# Reshaping a nanobody's loops against a chaperonin

The target was a protein annotated as the 20 kDa chaperonin, chloroplastic, from Dikarya, possibly a single domain of it.

Target sequence: MSTAIKSAKAIQPLLNRILIQRSKAETKTASGLFLPSSQAEKKLNEGTVLAVGPGGLDDSGKVHKIGLTVGQRVLLPAFGGTPINVGEEEFTLFKESEILAVINE

Starting nanobody (VHH) sequence: QVQLQESGGGLVQAGGSLRLSCAVSGSSFDIILTDWYRQAPGKQRELVASLNFQGEINYADSVKGRFTITRDNAKNTVYLQMNSLKPEDTAVYYCHALIIPLGGSGRPQHYWGQGTQVTVSS

The site spanned the target's N-terminal stretch, with helical Ala8 and Lys9, strand segments around Gln21, Leu50 and Phe91, and a loop bearing Val70. Nanobody residues are numbered sequentially, not by an antibody scheme.

Every structure and binding effect described here was predicted by computation, not measured. Each design made two swaps in the incumbent, the best nanobody so far, so neither swap can take sole credit or blame. The starting nanobody had no reliable placement on the target.

## The three loops and the target's surface

N52T + G106R was superior to the start by the score and became the incumbent. The model now settled on a pose. Thr52 in CDR2 rested against target Val70, while Arg106 in CDR3 hydrogen-bonded to the backbone of target Lys6 and lay against target Gly87. Threonine's methyl group plausibly suited the valine, and arginine offered reach that glycine lacked.

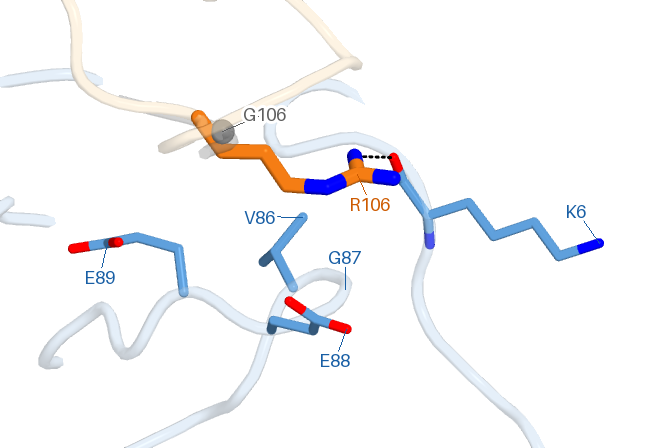
G106R near target Lys6, Val86 and Glu89, with the old side chain gray, the new one orange and target residues blue. Each close-up shows one of several predicted models, with close polar atoms joined by dashes; the text goes by what most predictions agree on, which may be fewer bonds.

L33W + E56K scored as far inferior, and the pose became uncertain. Leu33 in CDR1 had grazed target Val70 and Gly71, and Glu56 in CDR2 had grazed target Lys65. Tryptophan may have been too bulky, and the charge reversal would have set lysine against lysine.

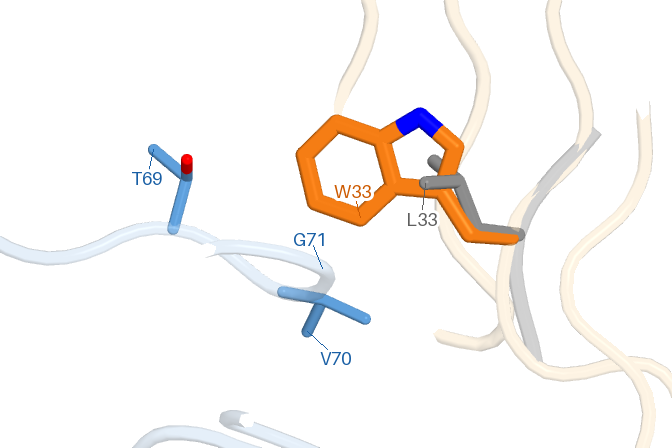
L33W laid onto the earlier pose, beside target Thr69, Val70 and Gly71.

With L102Y + R106Y in CDR3, the score was essentially level, and the incumbent stayed. Leu102 had only brushed target Lys6, whereas Tyr102 met target Ser7 and Val86 and hydrogen-bonded to the backbone of target Ala8. Tyr106 gave up arginine's hydrogen bond but covered target Val86, Gly87 and Glu89. Gains and losses may have cancelled.

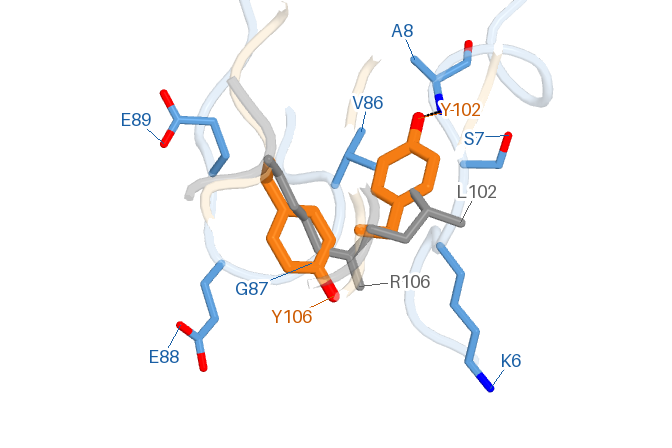
R106Y and L102Y around target Lys6, Ser7, Ala8, Val86 and Glu89.

F53L + R107I proved far inferior by the score and left no dependable pose. Phe53 in CDR2 had lain against target Lys9 and Ala51, and Arg107 in CDR3 against target Gln21. Both replacements were shorter and may have failed to span those gaps.

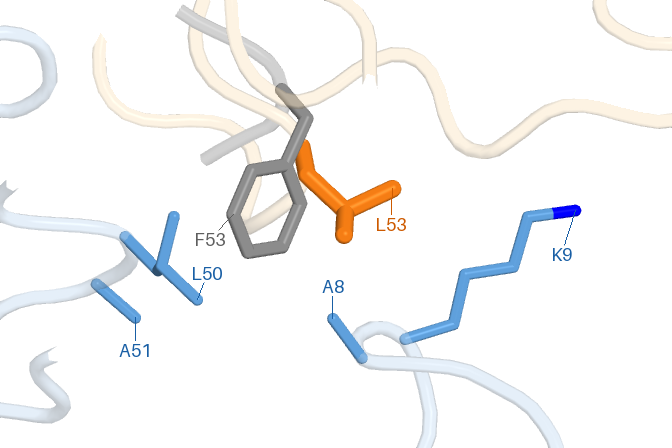
F53L beside target Ala8, Lys9, Leu50 and Ala51.

## CDR1 and CDR3 around target Leu50

I32L + P108V was far superior by the score, and both swaps were carried forward. In CDR1, Leu32 kept isoleucine's contact with target Leu50 and added target Lys9. In CDR3, Pro108 had pressed on target Gln21 and Leu50; Val108 touched target Thr48 and Leu50 and made a backbone hydrogen bond to that glutamine. Unlike proline, valine has a backbone NH to donate, which may have helped the loop settle. Nearby, the nanobody's Arg106 backbone bonded to target Gln21, and its Arg107 to the backbone of target Arg22.

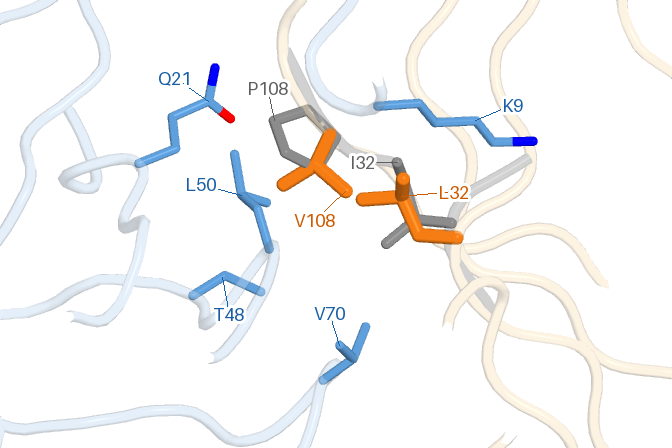
P108V and I32L among target Lys9, Gln21, Thr48 and Leu50.

The score put L32D + L98F far below the incumbent. Asp32 lost target Leu50 and scarcely reached target Lys9. In CDR3, Phe98 engaged target Thr48, Leu50 and Gly71, where leucine had made only glancing contacts. That added packing apparently could not offset a carboxylate beside a hydrophobic patch, or the ring was itself a poor fit.

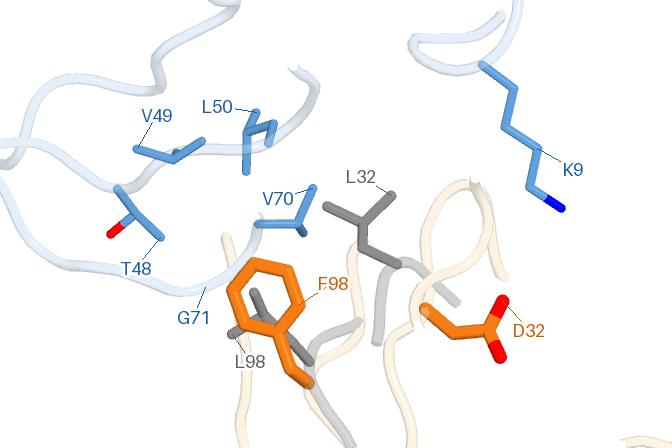
L98F and L32D near target Lys9, Thr48, Leu50 and Gly71.

L33F + F53D was also far inferior by the score. Phe33 sat more firmly than leucine on target Val70 and Gly71, and Asp53 formed a salt bridge with target Lys9. However, position 53 lost target Ala51, and the nanobody's Asp30 lost its hydrogen bonds to target Ser7 and Ala8. An exposed ion pair may have been poor compensation for the lost ring.

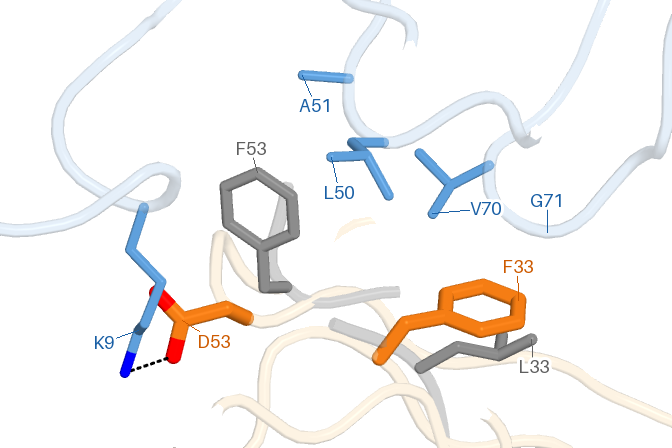
F53D and L33F beside target Lys9, Ala51, Val70 and Gly71.

## The target's N-terminal stretch and neighboring strands

D30A + I100V came out far inferior by the score, with no trustworthy pose. Asp30 in CDR1 had hydrogen-bonded to target Ser7 and the Ala8 backbone, and Ile100 in CDR3 had leaned on target Phe91. Alanine's side chain cannot make those bonds, and valine is a carbon shorter, so two anchors may have weakened together.

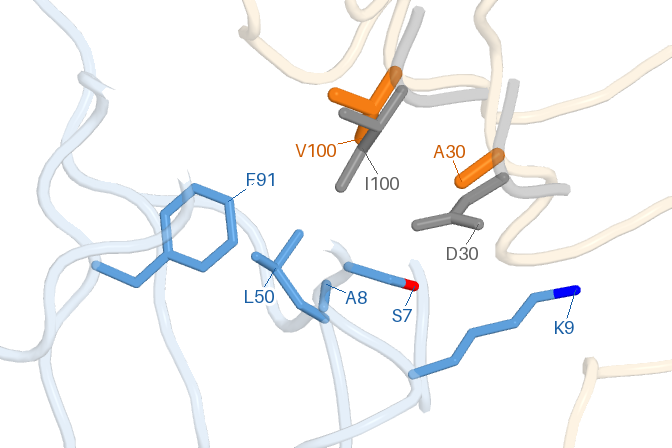
D30A and I100V laid onto the earlier pose, near target Ser7, Ala8, Lys9 and Phe91.

For Q54H + V108L, the score was far inferior. In CDR2, His54 kept glutamine's hydrogen bond to target Gln12, but traded a backbone bond at target Val52 for one at target Ile11 and left target Ala51. Leu108 reproduced valine's contacts. The nanobody's Ile31 and Leu32 both lost hold of target Lys9, suggesting that the loops had shifted.

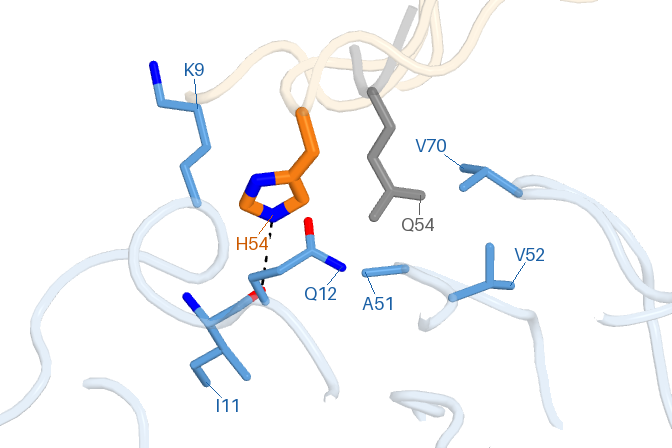
Q54H among target Ile11, Gln12, Ala51 and Val52.

I100T + V108N fell far short of the incumbent's score, and the model could not place it reliably. Ile100 had met target Phe91, and Val108 had met target Thr48 and Leu50. Polar replacements probably suited these largely nonpolar contacts poorly.

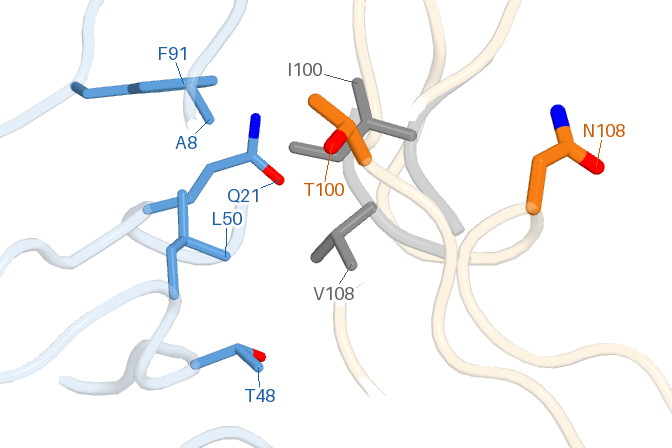
V108N and I100T laid onto the earlier pose, near target Gln21, Thr48, Leu50 and Phe91.

F53L + R106K was inferior by the score. Leu53 kept target Lys9 but no longer reached target Ala51. Lys106 retained the backbone bond to target Gln21, while losing arginine's hydrogen bond to target Lys6 and its contact with target Gly87. Each swap preserved chemical character, but shape seemed to matter too.

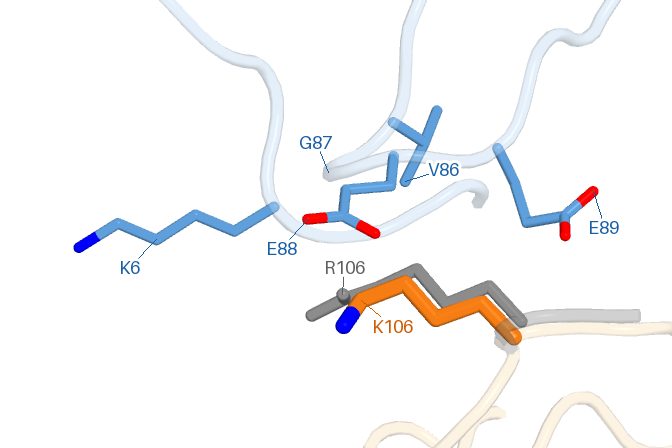
R106K near target Lys6, Val86, Gly87 and Glu89.

By the score, L32M + I100A was far inferior. Met32 kept leucine's contacts and added target Ala8, but Ala100 lost target Phe91 and found no stable partner. The nanobody's Arg106 also lost its hydrogen bonds to target Lys6 and Gln21. Removing the isoleucine's bulk may have loosened CDR3.

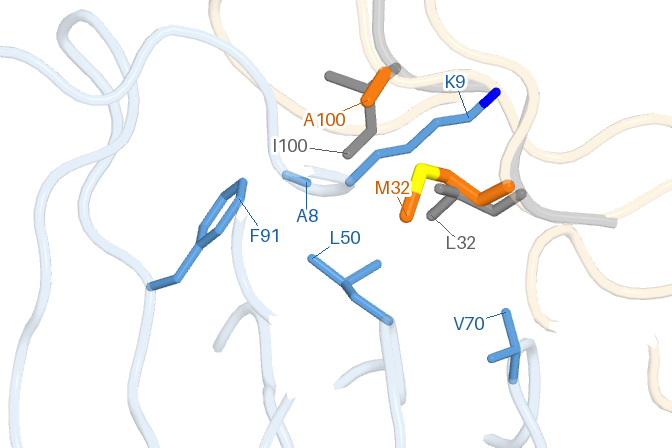
L32M and I100A near target Ala8, Lys9, Leu50 and Phe91.

## Between target Lys9 and Gly71

L32Y + H110R scored as superior and took over as the incumbent. Tyr32 preserved leucine's packing against target Lys9 and Leu50 and added a hydrogen bond to that lysine's backbone. In CDR3, His110 had lacked a lasting contact, whereas the longer Arg110 bonded to the backbone of target Gly71. These bonds may have outweighed the nanobody's losses: Asp30 released target Ala8, and Arg106 left target Val86 and Gly87.

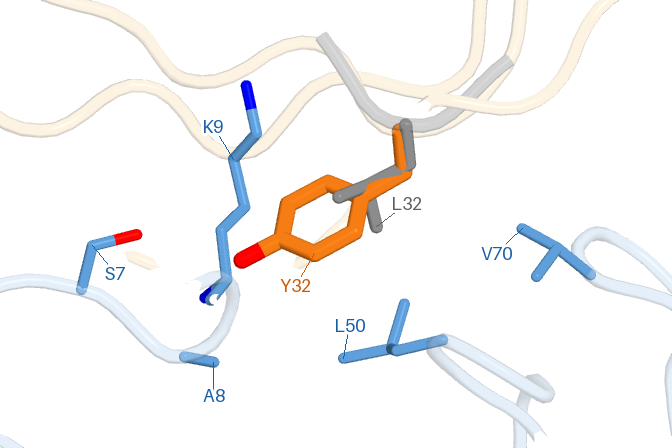
L32Y beside target Ala8, Lys9, Leu50 and Val70.

D30E + L33F was inferior to this incumbent by the score. Glu30 maintained aspartate's hydrogen bond to target Ser7 and its contact with target Lys9, while Phe33 added target Gly71 to leucine's contact with target Val70. The contacts did not explain the decline.

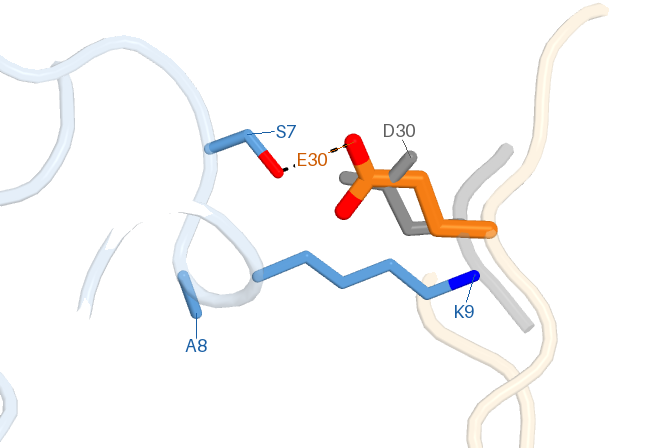
D30E next to target Ser7, Ala8 and Lys9.

The score rated L33Y + V108L far inferior. Tyr33 still touched target Val70, and Leu108 still met target Gln21, Thr48 and Leu50. Elsewhere, the nanobody's Leu98 moved from target Thr48 to Gly71, and its Arg110 lost the bond to that glycine. The larger side chains may have nudged their neighbors out of place.

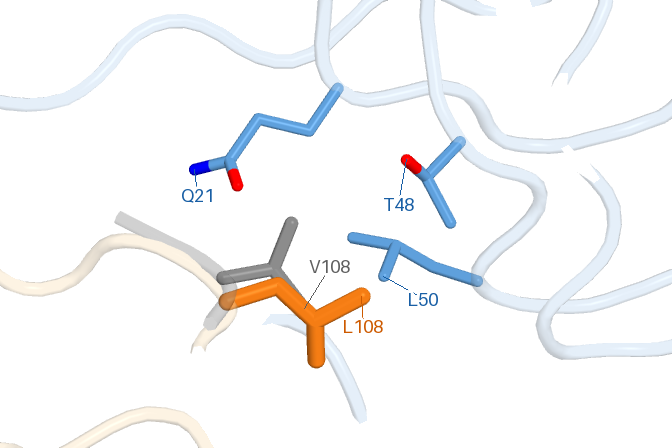
V108L against target Gln21, Thr48 and Leu50.

D30N + F53S yielded a far inferior score. Asn30 lost aspartate's hydrogen bond to target Ser7, and Ser53 merely skimmed target Lys9 and Leu50, where phenylalanine had covered target Lys9 and Ala51. The nanobody's Arg107 also lost its bond to target Arg22 and its salt bridge with target Glu89. Losing both a charge and a ring near the target lysine probably loosened the interface.

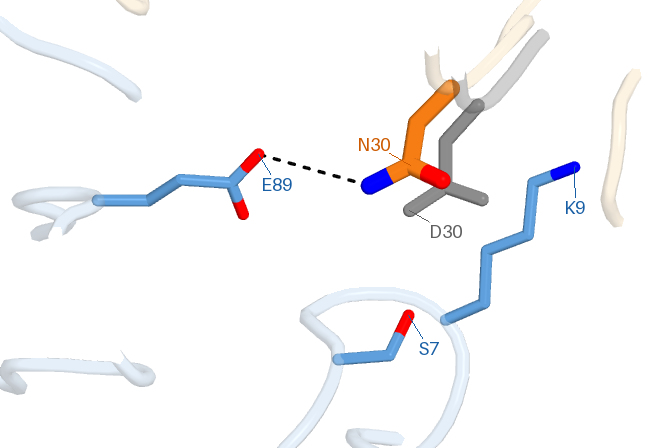
D30N near target Ser7, Lys9 and Glu89.

D30N + L98D was far inferior by the score and had no convincing pose. Asn30 removed the negative charge beside target Ser7 and Lys9, while Asp98 introduced one where leucine had rested on target Thr48. Shedding water from a carboxylate there would probably have been costly.

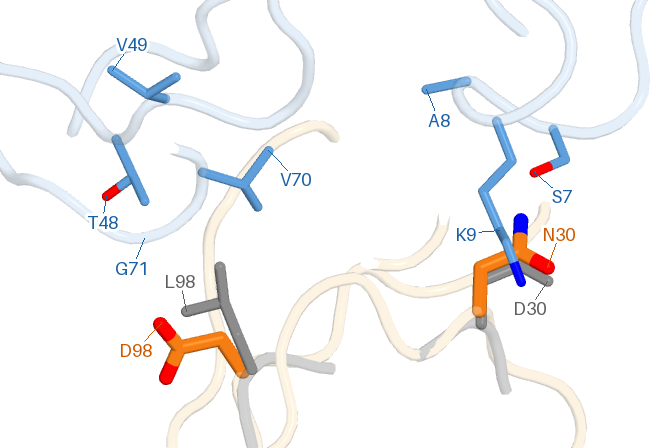
L98D and D30N laid onto the earlier pose, near target Ser7, Lys9, Thr48 and Gly71.

Y32I + L98F registered as far inferior by the score. Ile32 kept target Leu50 but lost both of tyrosine's interactions with target Lys9. Phe98 touched target Gly71 instead of Thr48, and the nanobody's Arg110 lost its bond to that glycine, perhaps displaced by the ring.

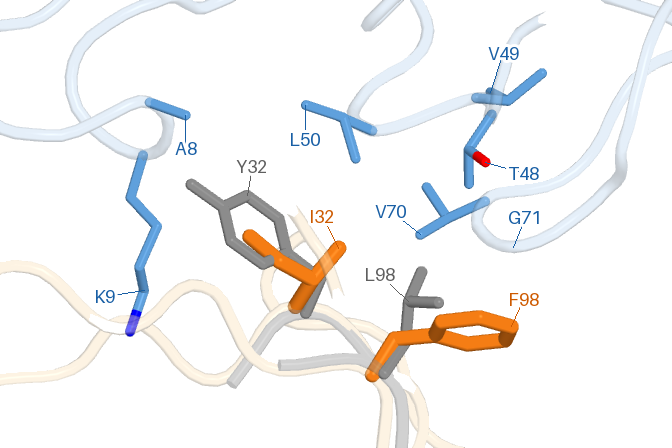
Y32I and L98F among target Lys9, Thr48, Leu50 and Gly71.

## What this target wants from a binder

The best design overall carried I32Y + N52T + G106R + P108V + H110R. It was far superior to the start by the score, and its predicted interface was confident.

Final nanobody sequence: QVQLQESGGGLVQAGGSLRLSCAVSGSSFDIYLTDWYRQAPGKQRELVASLTFQGEINYADSVKGRFTITRDNAKNTVYLQMNSLKPEDTAVYYCHALIIPLGGSRRVQRYWGQGTQVTVSS

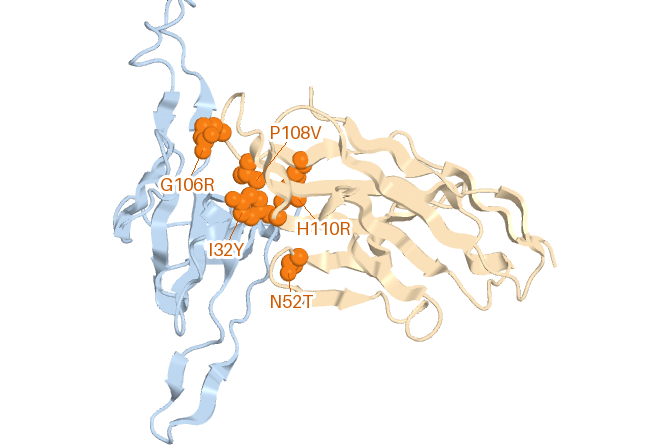
The final complex, with the target pale blue, the nanobody pale orange and side chains that differ from the start as orange spheres.

The predictions favored a nanobody that surrounded target Lys9 and Leu50. CDR1 supplied a short acidic Asp30 for target Ser7, the Ile31 backbone for target Lys9, and Tyr32 for both packing and hydrogen bonding. CDR2 supplied an aromatic Phe53 over target Lys9 and Ala51, a polar Gln54 for target Gln12 and Val52, and an acidic Glu56 for target Lys65. The nanobody's Leu33 and Thr52 shared target Val70.

In CDR3, the predictions favored moderately sized aliphatic side chains: Leu98 on target Thr48, Ile100 on target Phe91 and Val108 on target Thr48 and Leu50. The backbones of nanobody residues 106 and 108 held target Gln21. Long, basic Arg107 and Arg110 reached the target backbone at Arg22 and Gly71, and Arg107 paired with target Glu89 despite lying near target Lys24.

With the caveat that swaps were only tested in pairs, the predictions disfavored aromatic rings at nanobody positions 33 and 98, aspartate at 32 or 98, replacing Asp30, shrinking Phe53 or Ile100, and leucine or asparagine at 108. Extra contacts alone were no guide, since several designs gained them while neighboring hydrogen bonds slipped away.